# Recognition of a Paenibacillus flagellatus protein by a helical minibinder

The target was a carboxypeptidase regulatory-like domain-containing protein from Paenibacillus flagellatus, possibly a single domain of it: MWMSPTHTDNRNPVAGAVVQVLDANHTPIATAVSDGVGFYRIVGLPRGAAVTVTVSAPTFGSAGIVRRLDAAGQSVVETFRLDPAPGALTGTVRDQRRNPLFNVMVRVLDPSRTMLRMVITNRRGRYDVADLAPGTYVVRFSLEGKQPLAREIVIESGKLTVLDVILLDEEEE

The starting design was a 65-residue minibinder: METIEEAFARAYREFYRELARRGYPHAERIYREMVRKFRAEHPSVSAAEFDALDEGGLPKRLRRR

The predicted pose of the binder on its target:
């Protein structure tokens, strides 16, 4: 019998977390779903053999541990900490005639203006930024001859955010 | 006699030269190298001044049409 709470960073239980137990051949042999207070229960596991226990939840990353169960029939309590799954950002950058813009510098900054990521648009004017922690960001777009542009966005766990922009020509002085 | 704006423009031109040479998968690393070099060469430029330069984007054309 296996009972253990699931939670985020010691504060909030994770309801609906899927707990899966794999044998030594990575074959699933048991599953459970955490309840409204983050608890799950799995019974009937083989004793004396090592199993892999994995935990995942919508909008959260996975966690896992290898454990050998006690042959004496004792209950084992295993606590998992789940972090929010990362999100991602993608989009296109075009000019005023909607032609794709190549070589646009795309920078992703946190609210304190620390640059966290930077990518360059491809020949189709596309950019992709993976593995962004959930949060608020400023995205800056720069290209010679174009007015710089900034946009505030919110990245949500496990979601792909699409941000398409048009860069205007630099004003003549 | 190079202004800070001119130095920043030169740094960004160097970034694109290195990008063409080393390839687009390395863009962020090349950018961070450029920033470190610029900050080391211009220690009197504050973080706020650097952010203002960077917010203005890549080097503007220096001659009028």
């Amino acid at each position: 019998m296996w009972m253990s709470p699931t939670h985020t960073d010691n504060r909030n239980p994770v309801a609906g977390a899927v707990v899966q137990v794999l044998d030594a051949n990575h074959t699933p042999i048991a599953t459970a779903v955490s309840d409204g207070v983050g608890f799950y229960r799995i019974v009937g596991l083989p004793r004396g053999a090592a199993v892999t226990v994995t935990v995942s939840a919508p909008t959260f990353g996975s966690a896992g541990i290898v454990r050998r169960l006690d042959a004496a029939g004792q209950s084992v309590v295993e606590t998992f900490r789940l972090d929010p799954a990362p999100g991602a950002l993608t989009g296109t950058v075009r000019d005023q005639r909607r032609n794709p813009l190549f070589n646009v510098m795309v920078r992703v900054l946190d609210p304190s203006r620390t640059m966290l990521r930077m990518v360059i648009t491809n020949r189709r004017g596309r950019y992709d930024v993976a593995d962004l922690a959930p949060g608020t960001y400023v995205v800056r777009f720069s290209l010679e001859g174009k007015q710089p542009l900034a946009r505030e966005i919110v990245i949500e766990s496990g979601k792909l955010t699409v941000l398409d922009v048009i860069l205007l020509d630099e004003e003549e002085e | 006699m190079e202004t800070i704006e001119e130095a920043f423009a030169r740094a960004y031109r160097e970034f694109y030269r290195e990008l063409a040479r080393r390839g687009y998968p390395h863009a962020e690393r090349i950018y961070r190298e450029m920033v470190r070099k610029f900050r080391a060469e211009h220690p009197s430029v504050s973080a706020a001044e650097f952010d203002a330069l960077d917010e203005g984007g890549l080097p503007k054309r220096l001659r009028r049409r």

The site lay mostly on the target's strands, where Met105, Met118 and Ile120 formed a nonpolar patch. Phe102, Asn103 and Met115 lay nearby, along with Arg107, Arg113, Arg140 and the acidic loop residues Glu144 and Glu170. Binder helices 1 and 2 covered the patch, while helix 3 and the tail beyond it met the charged flank. Below, residues numbered above 100 belong to the target, and all others to the binder.

All structures and binding effects described here were predicted by computation, and none was measured. Each variant was built on the current lead, initially the starting design, and compared with it.

## The methionine patch and its rim

Tyr31→Val + Asp51→Ala + Pro59→Lys was predicted to be very harmful. Tyr31 had rested against the target's Met105, Arg107, Met115 and Met118, and Asp51 had formed salt bridges with Arg113 and Arg140. Pro59 had no stable contact. The variant could not be placed reliably, perhaps because valine lacks the ring's reach and alanine the charge.

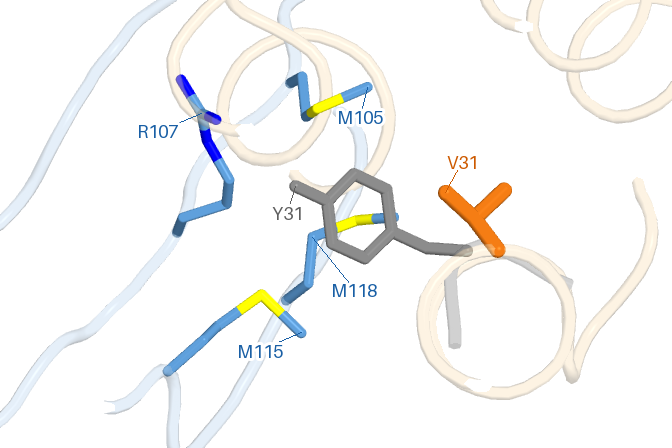
Tyr31→Val, overlaid on the lead's pose, with the old side chain gray, the new one orange and target Met105, Arg107, Met115 and Met118 blue. Throughout, dashed lines are the polar contacts of just the one model drawn; the text counts only contacts that most of the models share.

With Leu58→Ile + Lys60→Arg + Arg61→Phe, predicted binding was sharply reduced. Leu58 had leaned on the target's Glu144 and Lys60 on Glu170, while Arg61 had no regular partner. No dependable complex emerged, and those peripheral contacts did not explain so large a loss.

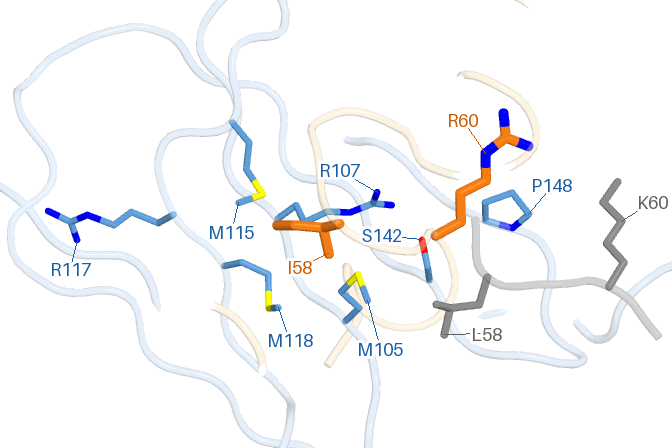
Lys60→Arg and Leu58→Ile, overlaid on the lead's pose, with target residues including Ser142 and Pro148.

Tyr12→Phe + Tyr31→Phe + Arg32→Trp was predicted to do severe harm, leaving the binding mode uncertain. Both tyrosines had touched the target's Met105, and phenylalanine preserves the ring while removing the hydroxyl. Arg32 had hydrogen-bonded to the backbone of Met115 and Leu116, which a rigid indole would struggle to reproduce. The individual costs could not be separated.

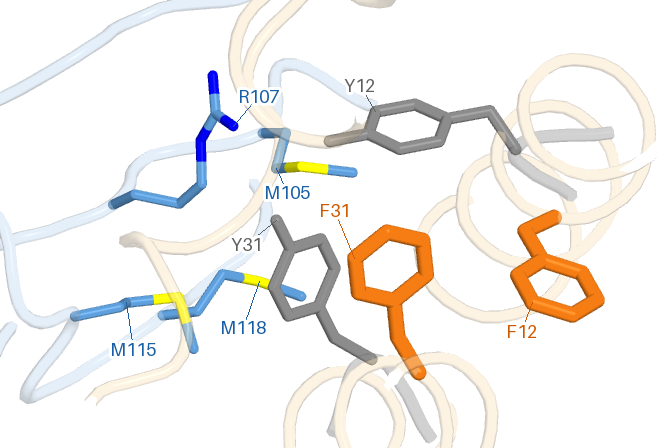
Tyr31→Phe and Tyr12→Phe, overlaid on the lead's pose, beside target Met105, Arg107, Met115 and Met118.

For Phe15→Gln + Leu19→Asn + Gly57→Tyr, predicted binding was greatly reduced, and no clear pose was found. Phe15 had covered the target's Met105, Met118 and Ile120, with Leu19 also on Ile120, whereas Gly57 only grazed Ser142. Amides on this greasy surface would probably shed water without gaining hydrogen bonds in return.

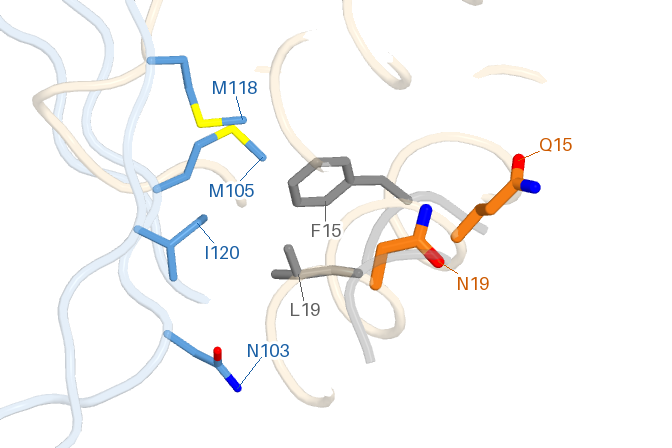
Phe15→Gln and Leu19→Asn, overlaid on the lead's pose, near target Met105, Met118 and Ile120.

Leu19→Lys + Tyr31→Ser + Glu55→Gln was predicted to be strongly harmful. The mutations put a charge where leucine had met the target's Ile120, removed the ring from the methionines and neutralized a neighbor of Arg140. Lost nonpolar packing was a plausible cause, although the complex was too uncertain to show new contacts.

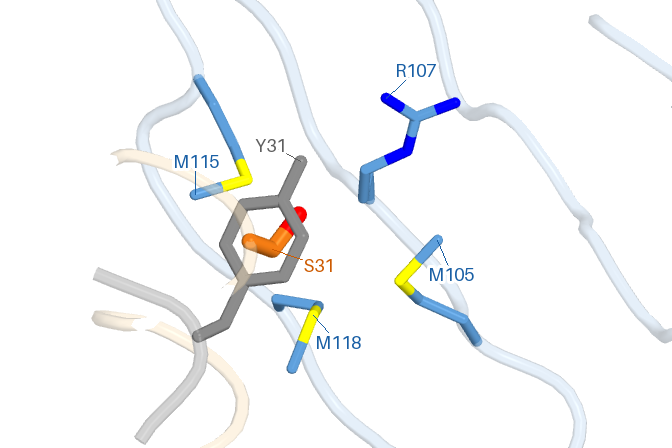
Tyr31→Ser with target Met105, Arg107, Met115 and Met118.

## The strand edge and the charged flank

Ala27→Arg + Arg32→Lys reduced predicted binding. Arg27 kept alanine's contact with the target's Met118, added a hydrogen bond to its backbone and reached Val119. Lys32, however, lost arginine's hold on Met115 and Leu116, possibly because an amine cannot span backbone carbonyls as a guanidinium can. New bonds appeared elsewhere, including an Arg13–Glu144 salt bridge, but the Leu19–Ile120, Glu28–Arg117 and Asp51–Arg140 contacts disappeared.

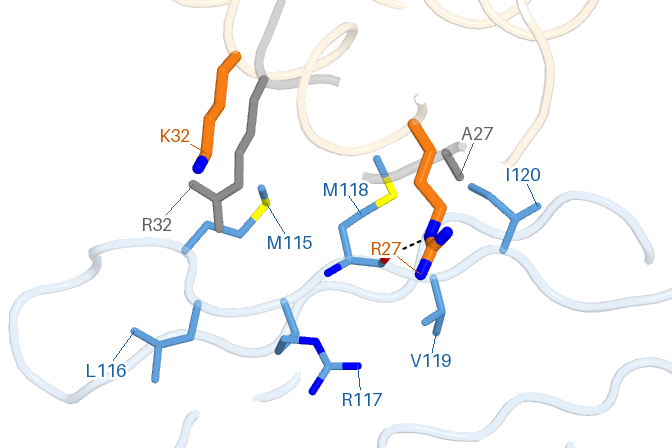
Ala27→Arg and Arg32→Lys along target Met115 to Ile120.

Predicted binding fell steeply with Leu19→Met + Ala27→Gly + Lys60→Phe. The original side chains had touched the target's Ile120, Met118 and Glu170, respectively, and no trustworthy pose remained. Glycine may have loosened helix 2, and phenylalanine offered the acidic loop no complementary charge.

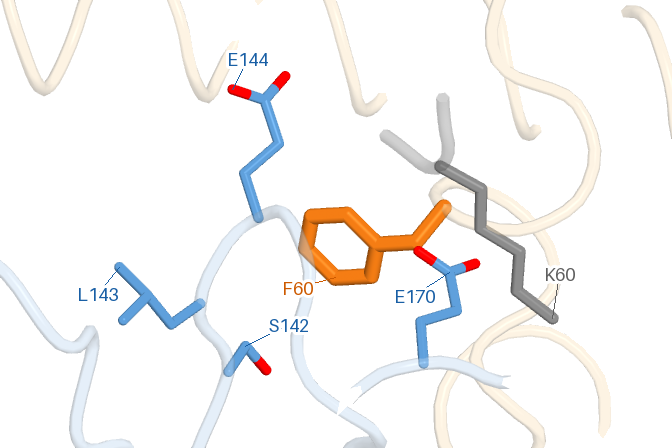
Lys60→Phe near target Ser142, Leu143, Glu144 and Glu170.

Arg29→Ala + Asp54→Glu + Glu55→Ala was predicted to be helpful, and this variant became the current lead. Glu54 retained aspartate's salt bridge and backbone hydrogen bond with the target's Arg107 but gave up the bridge to Arg140. Ala55 only brushed Arg140 and Pro148, and position 29 stayed out of contact. These contacts did not account for the gain. Glutamate and alanine both favor helices more than aspartate does, so a steadier helix 3 was one possibility.

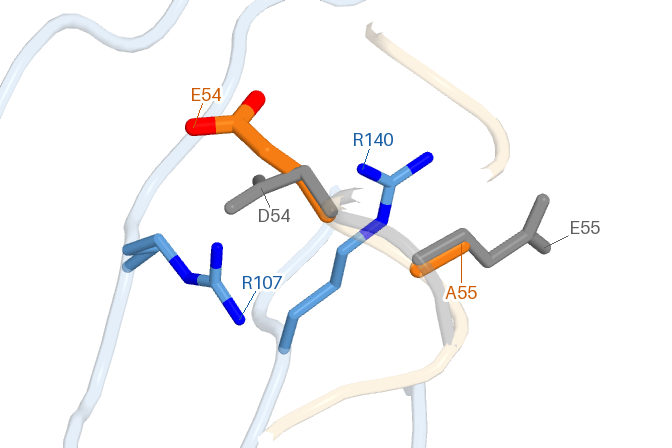
Asp54→Glu and Glu55→Ala beside target Arg107 and Arg140.

Asp51→Glu + Leu58→Ile was predicted to be harmless, with binding essentially unchanged, and was not carried forward. Glu51 still lay against the target's Arg113 and paired with Arg140, suggesting that these flexible arginines accepted either acid. Ile58 kept Glu144 and lost Leu143, while Glu54 gained packing against Arg107. This tolerance cast suspicion on Lys60→Arg or Arg61→Phe in the earlier variant containing Ile58.

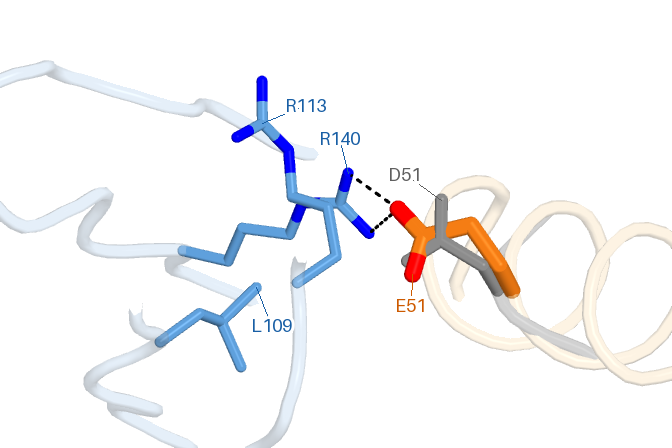
Asp51→Glu with target Leu109, Arg113 and Arg140.

## Around Ile120 and Asn103

Under Phe15→Ile + Lys60→Asn + Arg64→Met, predicted binding was much reduced. Ile15 still reached the target's Met105 but no longer Met118 or Ile120. Position 60 skimmed Glu170 before and after, and position 64 had no lasting contact. The likeliest reading was that a shorter, branched side chain could not span the patch as the flat ring had, although the tail also lost positive charge.

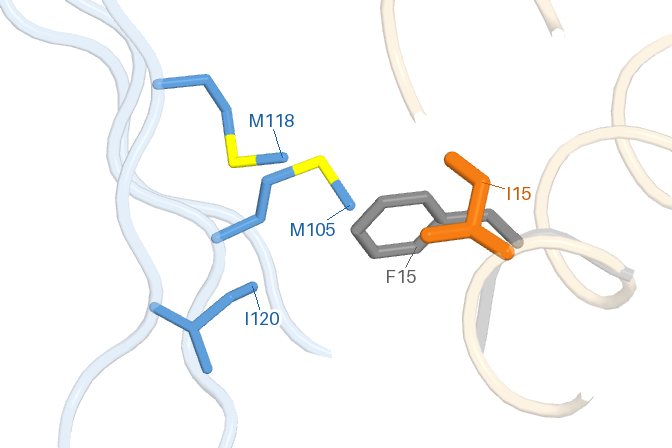
Phe15→Ile against target Met105, Met118 and Ile120.

Tyr16→Asn + Tyr24→Trp was predicted to be highly harmful and gave no convincing complex. Tyr16 had lain on the target's Asn103 and Met105 while hydrogen-bonding to the Asn103 backbone. Tyr24 had bonded to Asn103 and touched Phe102 and Ile120. Asparagine was probably too short to replace the first tyrosine, and tryptophan may have fitted the second site poorly.

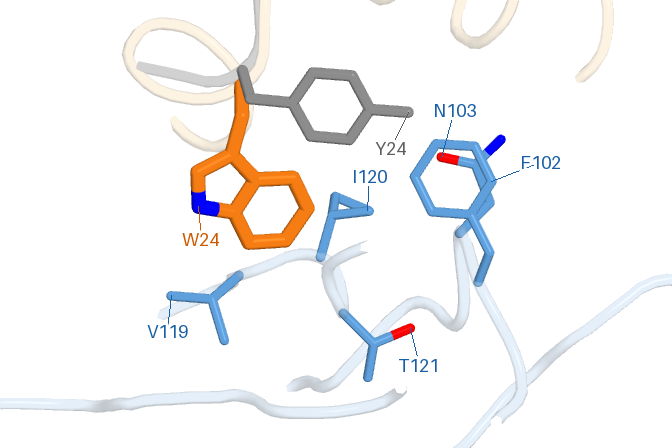
Tyr24→Trp, overlaid on the lead's pose, near target Phe102, Asn103 and Ile120.

A large reduction in predicted binding followed Tyr12→Asp + Tyr24→His + Lys60→Arg, whose pose could not be established. In the lead, Tyr12 lay on the target's Met105 and hydrogen-bonded to Arg107, Tyr24 sat by Phe102, and Lys60 hardly met Glu170. Aspartate would have placed a short, charged group beside the methionine patch, a likely penalty.

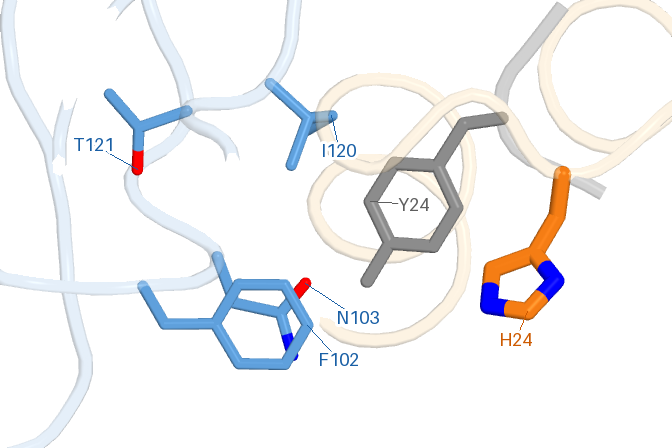
Tyr24→His, overlaid on the lead's pose, with target Phe102, Asn103, Ile120 and Thr121.

Tyr24→His + Glu28→Gln + Glu54→Asp was predicted to be harmful. His24 preserved tyrosine's contacts, so it was probably not the sole cause of the preceding collapse, and Asp54 still held the target's Arg107. Gln28 kept the hydrogen bond to the Met118 backbone but lost its packing against Arg117 and Met118. Tyr31 also let go of Arg107, and Arg32 of the Met115 backbone. Despite new Tyr12–Ser142 and Ala27–Ile120 contacts, helix 2 appeared less well seated.

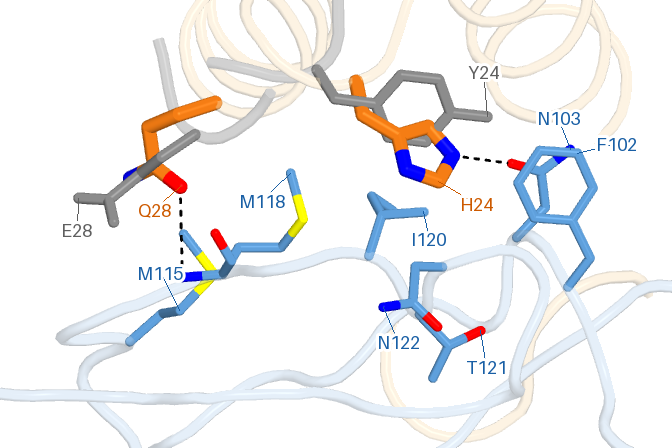
Tyr24→His and Glu28→Gln with target residues including Phe102, Asn103, Met118 and Ile120.

With Tyr24→Arg + Gly56→Ala, predicted binding was improved, and both mutations passed into the current lead. Arg24 gave up the hydrogen bond to the target's Asn103 but stayed against Phe102 and Ile120, reached Asn122 and bonded to the backbone of Ile120 and Thr121. Arginine seemed to suit this spot by combining a nonpolar stem with a tip rich in hydrogen-bond donors. The Tyr12–Ser142 and Ala27–Ile120 contacts appeared here too. Ala56, like glycine, only skirted Pro148, but it may have contributed by stiffening helix 3.

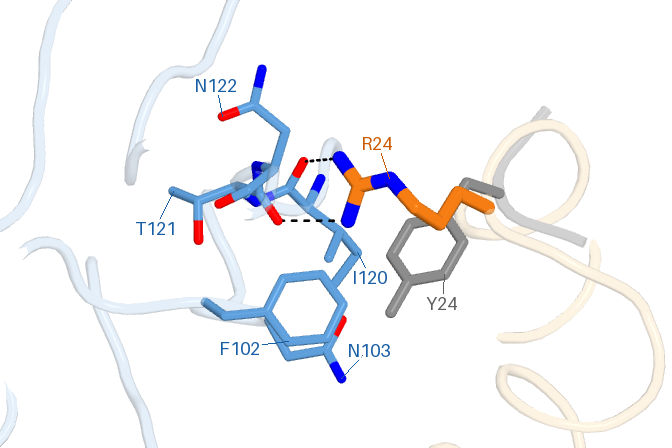
Tyr24→Arg with target Phe102, Asn103, Ile120, Thr121 and Asn122.

## Helix 2 and its neighboring contacts

Phe15→Gly + Ala27→Gly + Glu54→Lys was predicted to be severely harmful, with no reliable placement on the target. The glycines stripped cover from Met105, Met118 and Ile120 and probably weakened their own helices. Lysine also reversed the charge that had paired with Arg107. Any of these changes might have sufficed.

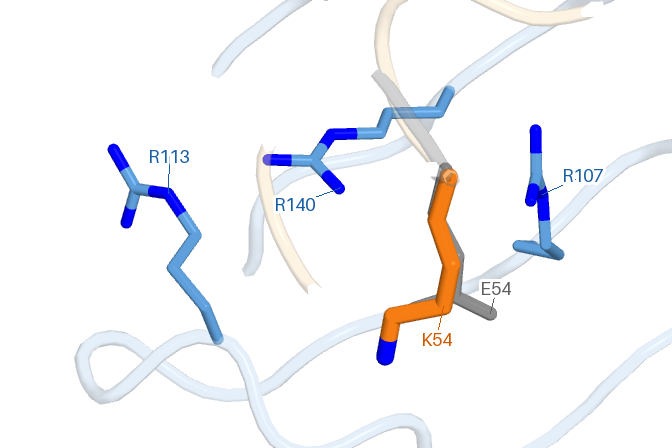
Glu54→Lys, overlaid on the lead's pose, facing target Arg107, Arg113 and Arg140.

Predicted binding was reduced by Glu28→Gln + Arg36→Ala. Gln28 again kept its bond to the target's Met118 backbone while losing its packing against Arg117 and Met118. Position 36 had no persistent contact in either form. Arg24 gained a bond to Asn103, but the Tyr12–Ser142, Arg32–Met115 and Lys60–Glu172 contacts lapsed. The repeated pattern suggested that glutamate's charge helped seat it beside Arg117, though Gln28 was never tested alone.

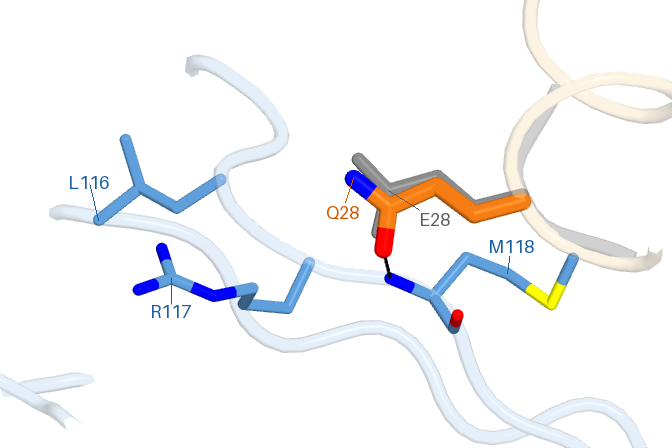
Glu28→Gln beside target Leu116, Arg117 and Met118.

The combination Arg24→Lys + Ala27→Lys + Glu54→Arg was predicted to be very harmful and left the pose unresolved. Lys24 retained the charge but lacked the guanidinium that had bonded to the target's Ile120 and Thr121 backbone. Lys27 brought bulk and charge where alanine had met Ile120, and Arg54 would be expected to repel its former partner, Arg107.

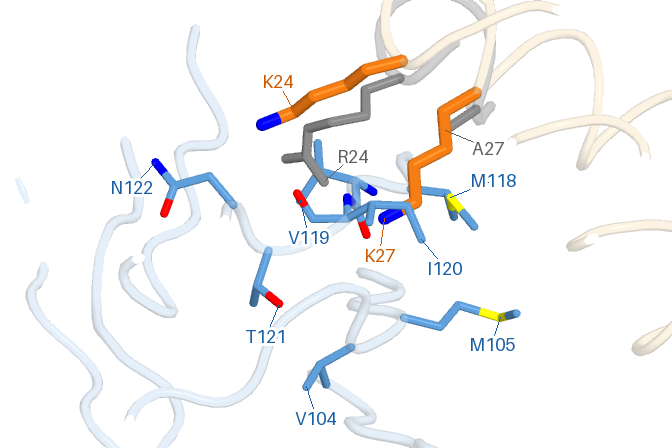
Arg24→Lys and Ala27→Lys, overlaid on the lead's pose, along target Met118 to Asn122.

For Tyr16→Ser + Ala27→Leu + Pro59→Phe, predicted binding was heavily reduced, again without a credible complex. Serine could hardly reproduce tyrosine's packing on the target's Met105 or its bond to the Asn103 backbone. Leucine may have crowded Ile120, although position 27 had earlier made room for arginine, at a possible cost. Pro59 had only glancing contact with Glu170.

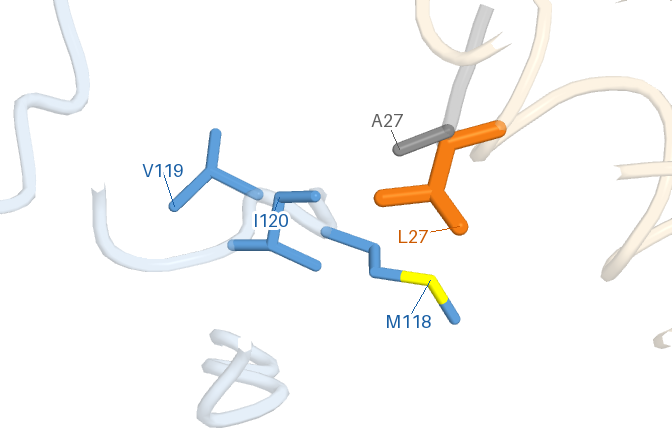
Ala27→Leu next to target Met118, Val119 and Ile120.

Arg24→Met + Arg32→Gly + Leu58→Val was predicted to be harmful. Met24 touched only the target's Ile120, losing Phe102, Asn122 and the backbone hydrogen bonds. Gly32 released Met115 and Leu116, whereas Val58 stayed on Glu144. Ala27 shifted from Ile120 to Met118, and Glu28 lost its packing on Met118. The two arginines had probably fastened helix 2 along the strand edge.

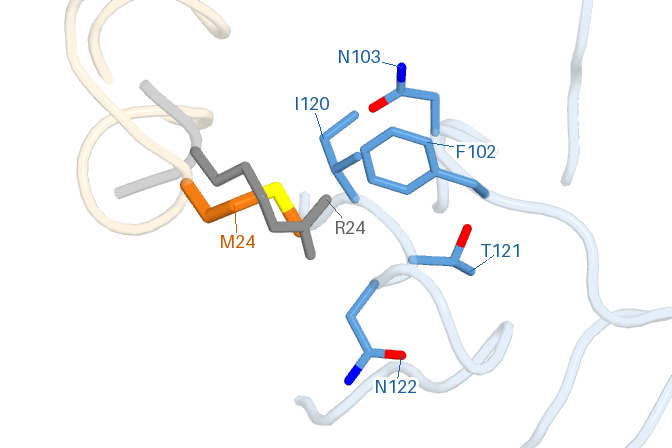
Arg24→Met with target Phe102, Asn103, Ile120, Thr121 and Asn122.

## The assembled interface

The best design carried Tyr24→Arg + Arg29→Ala + Asp54→Glu + Glu55→Ala + Gly56→Ala. Its predicted binding was greatly improved over the start, and its interface was modelled with confidence. Its sequence was: METIEEAFARAYREFYRELARRGRPHAEAIYREMVRKFRAEHPSVSAAEFDALEAAGLPKRLRRR

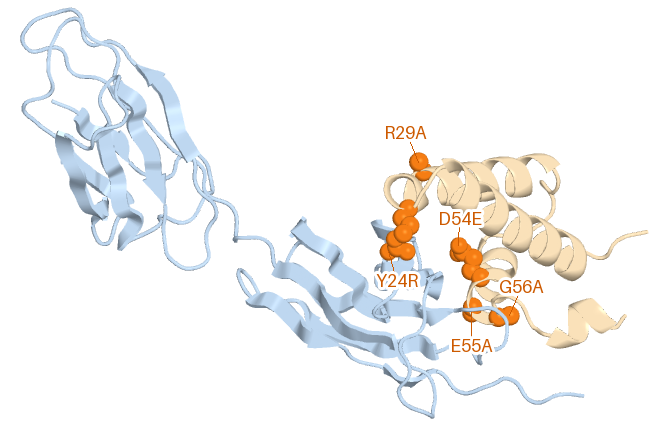
The whole final complex, with the target pale blue, the binder pale orange and the side chains that differ from the start as orange spheres.

## What the target wants

The predictions favored aromatic side chains at binder positions 12, 15, 16 and 31, covering the target's Met105 and its neighbors, with Leu19 and a compact Ala27 against Ile120. The tyrosines also supplied hydrogen bonds, to Ser142, Asn103 and Arg107. Along the strand from Met115 to Thr121, the preferred residues were long and able to both pack and bond to target backbone: Arg24, Glu28 and Arg32.

On the charged flank, the models favored an acid of either length at 51 for Arg140, and glutamate at 54 for Arg107. Alanines at 29, 55 and 56 accompanied the gains with little direct contact. Position 58 accepted leucine or isoleucine, while Lys60 and Arg63 paired with the target's Glu172 and Glu144 in the best design.

The changes to avoid, as predicted, were small or polar replacements over the methionine patch, glycine in helices 1 and 2, loss of either strand-binding arginine, neutralization of Glu28 and positive charge at 54. Because every variant combined mutations, these preferences remained inferences, strongest where the same contact changes recurred.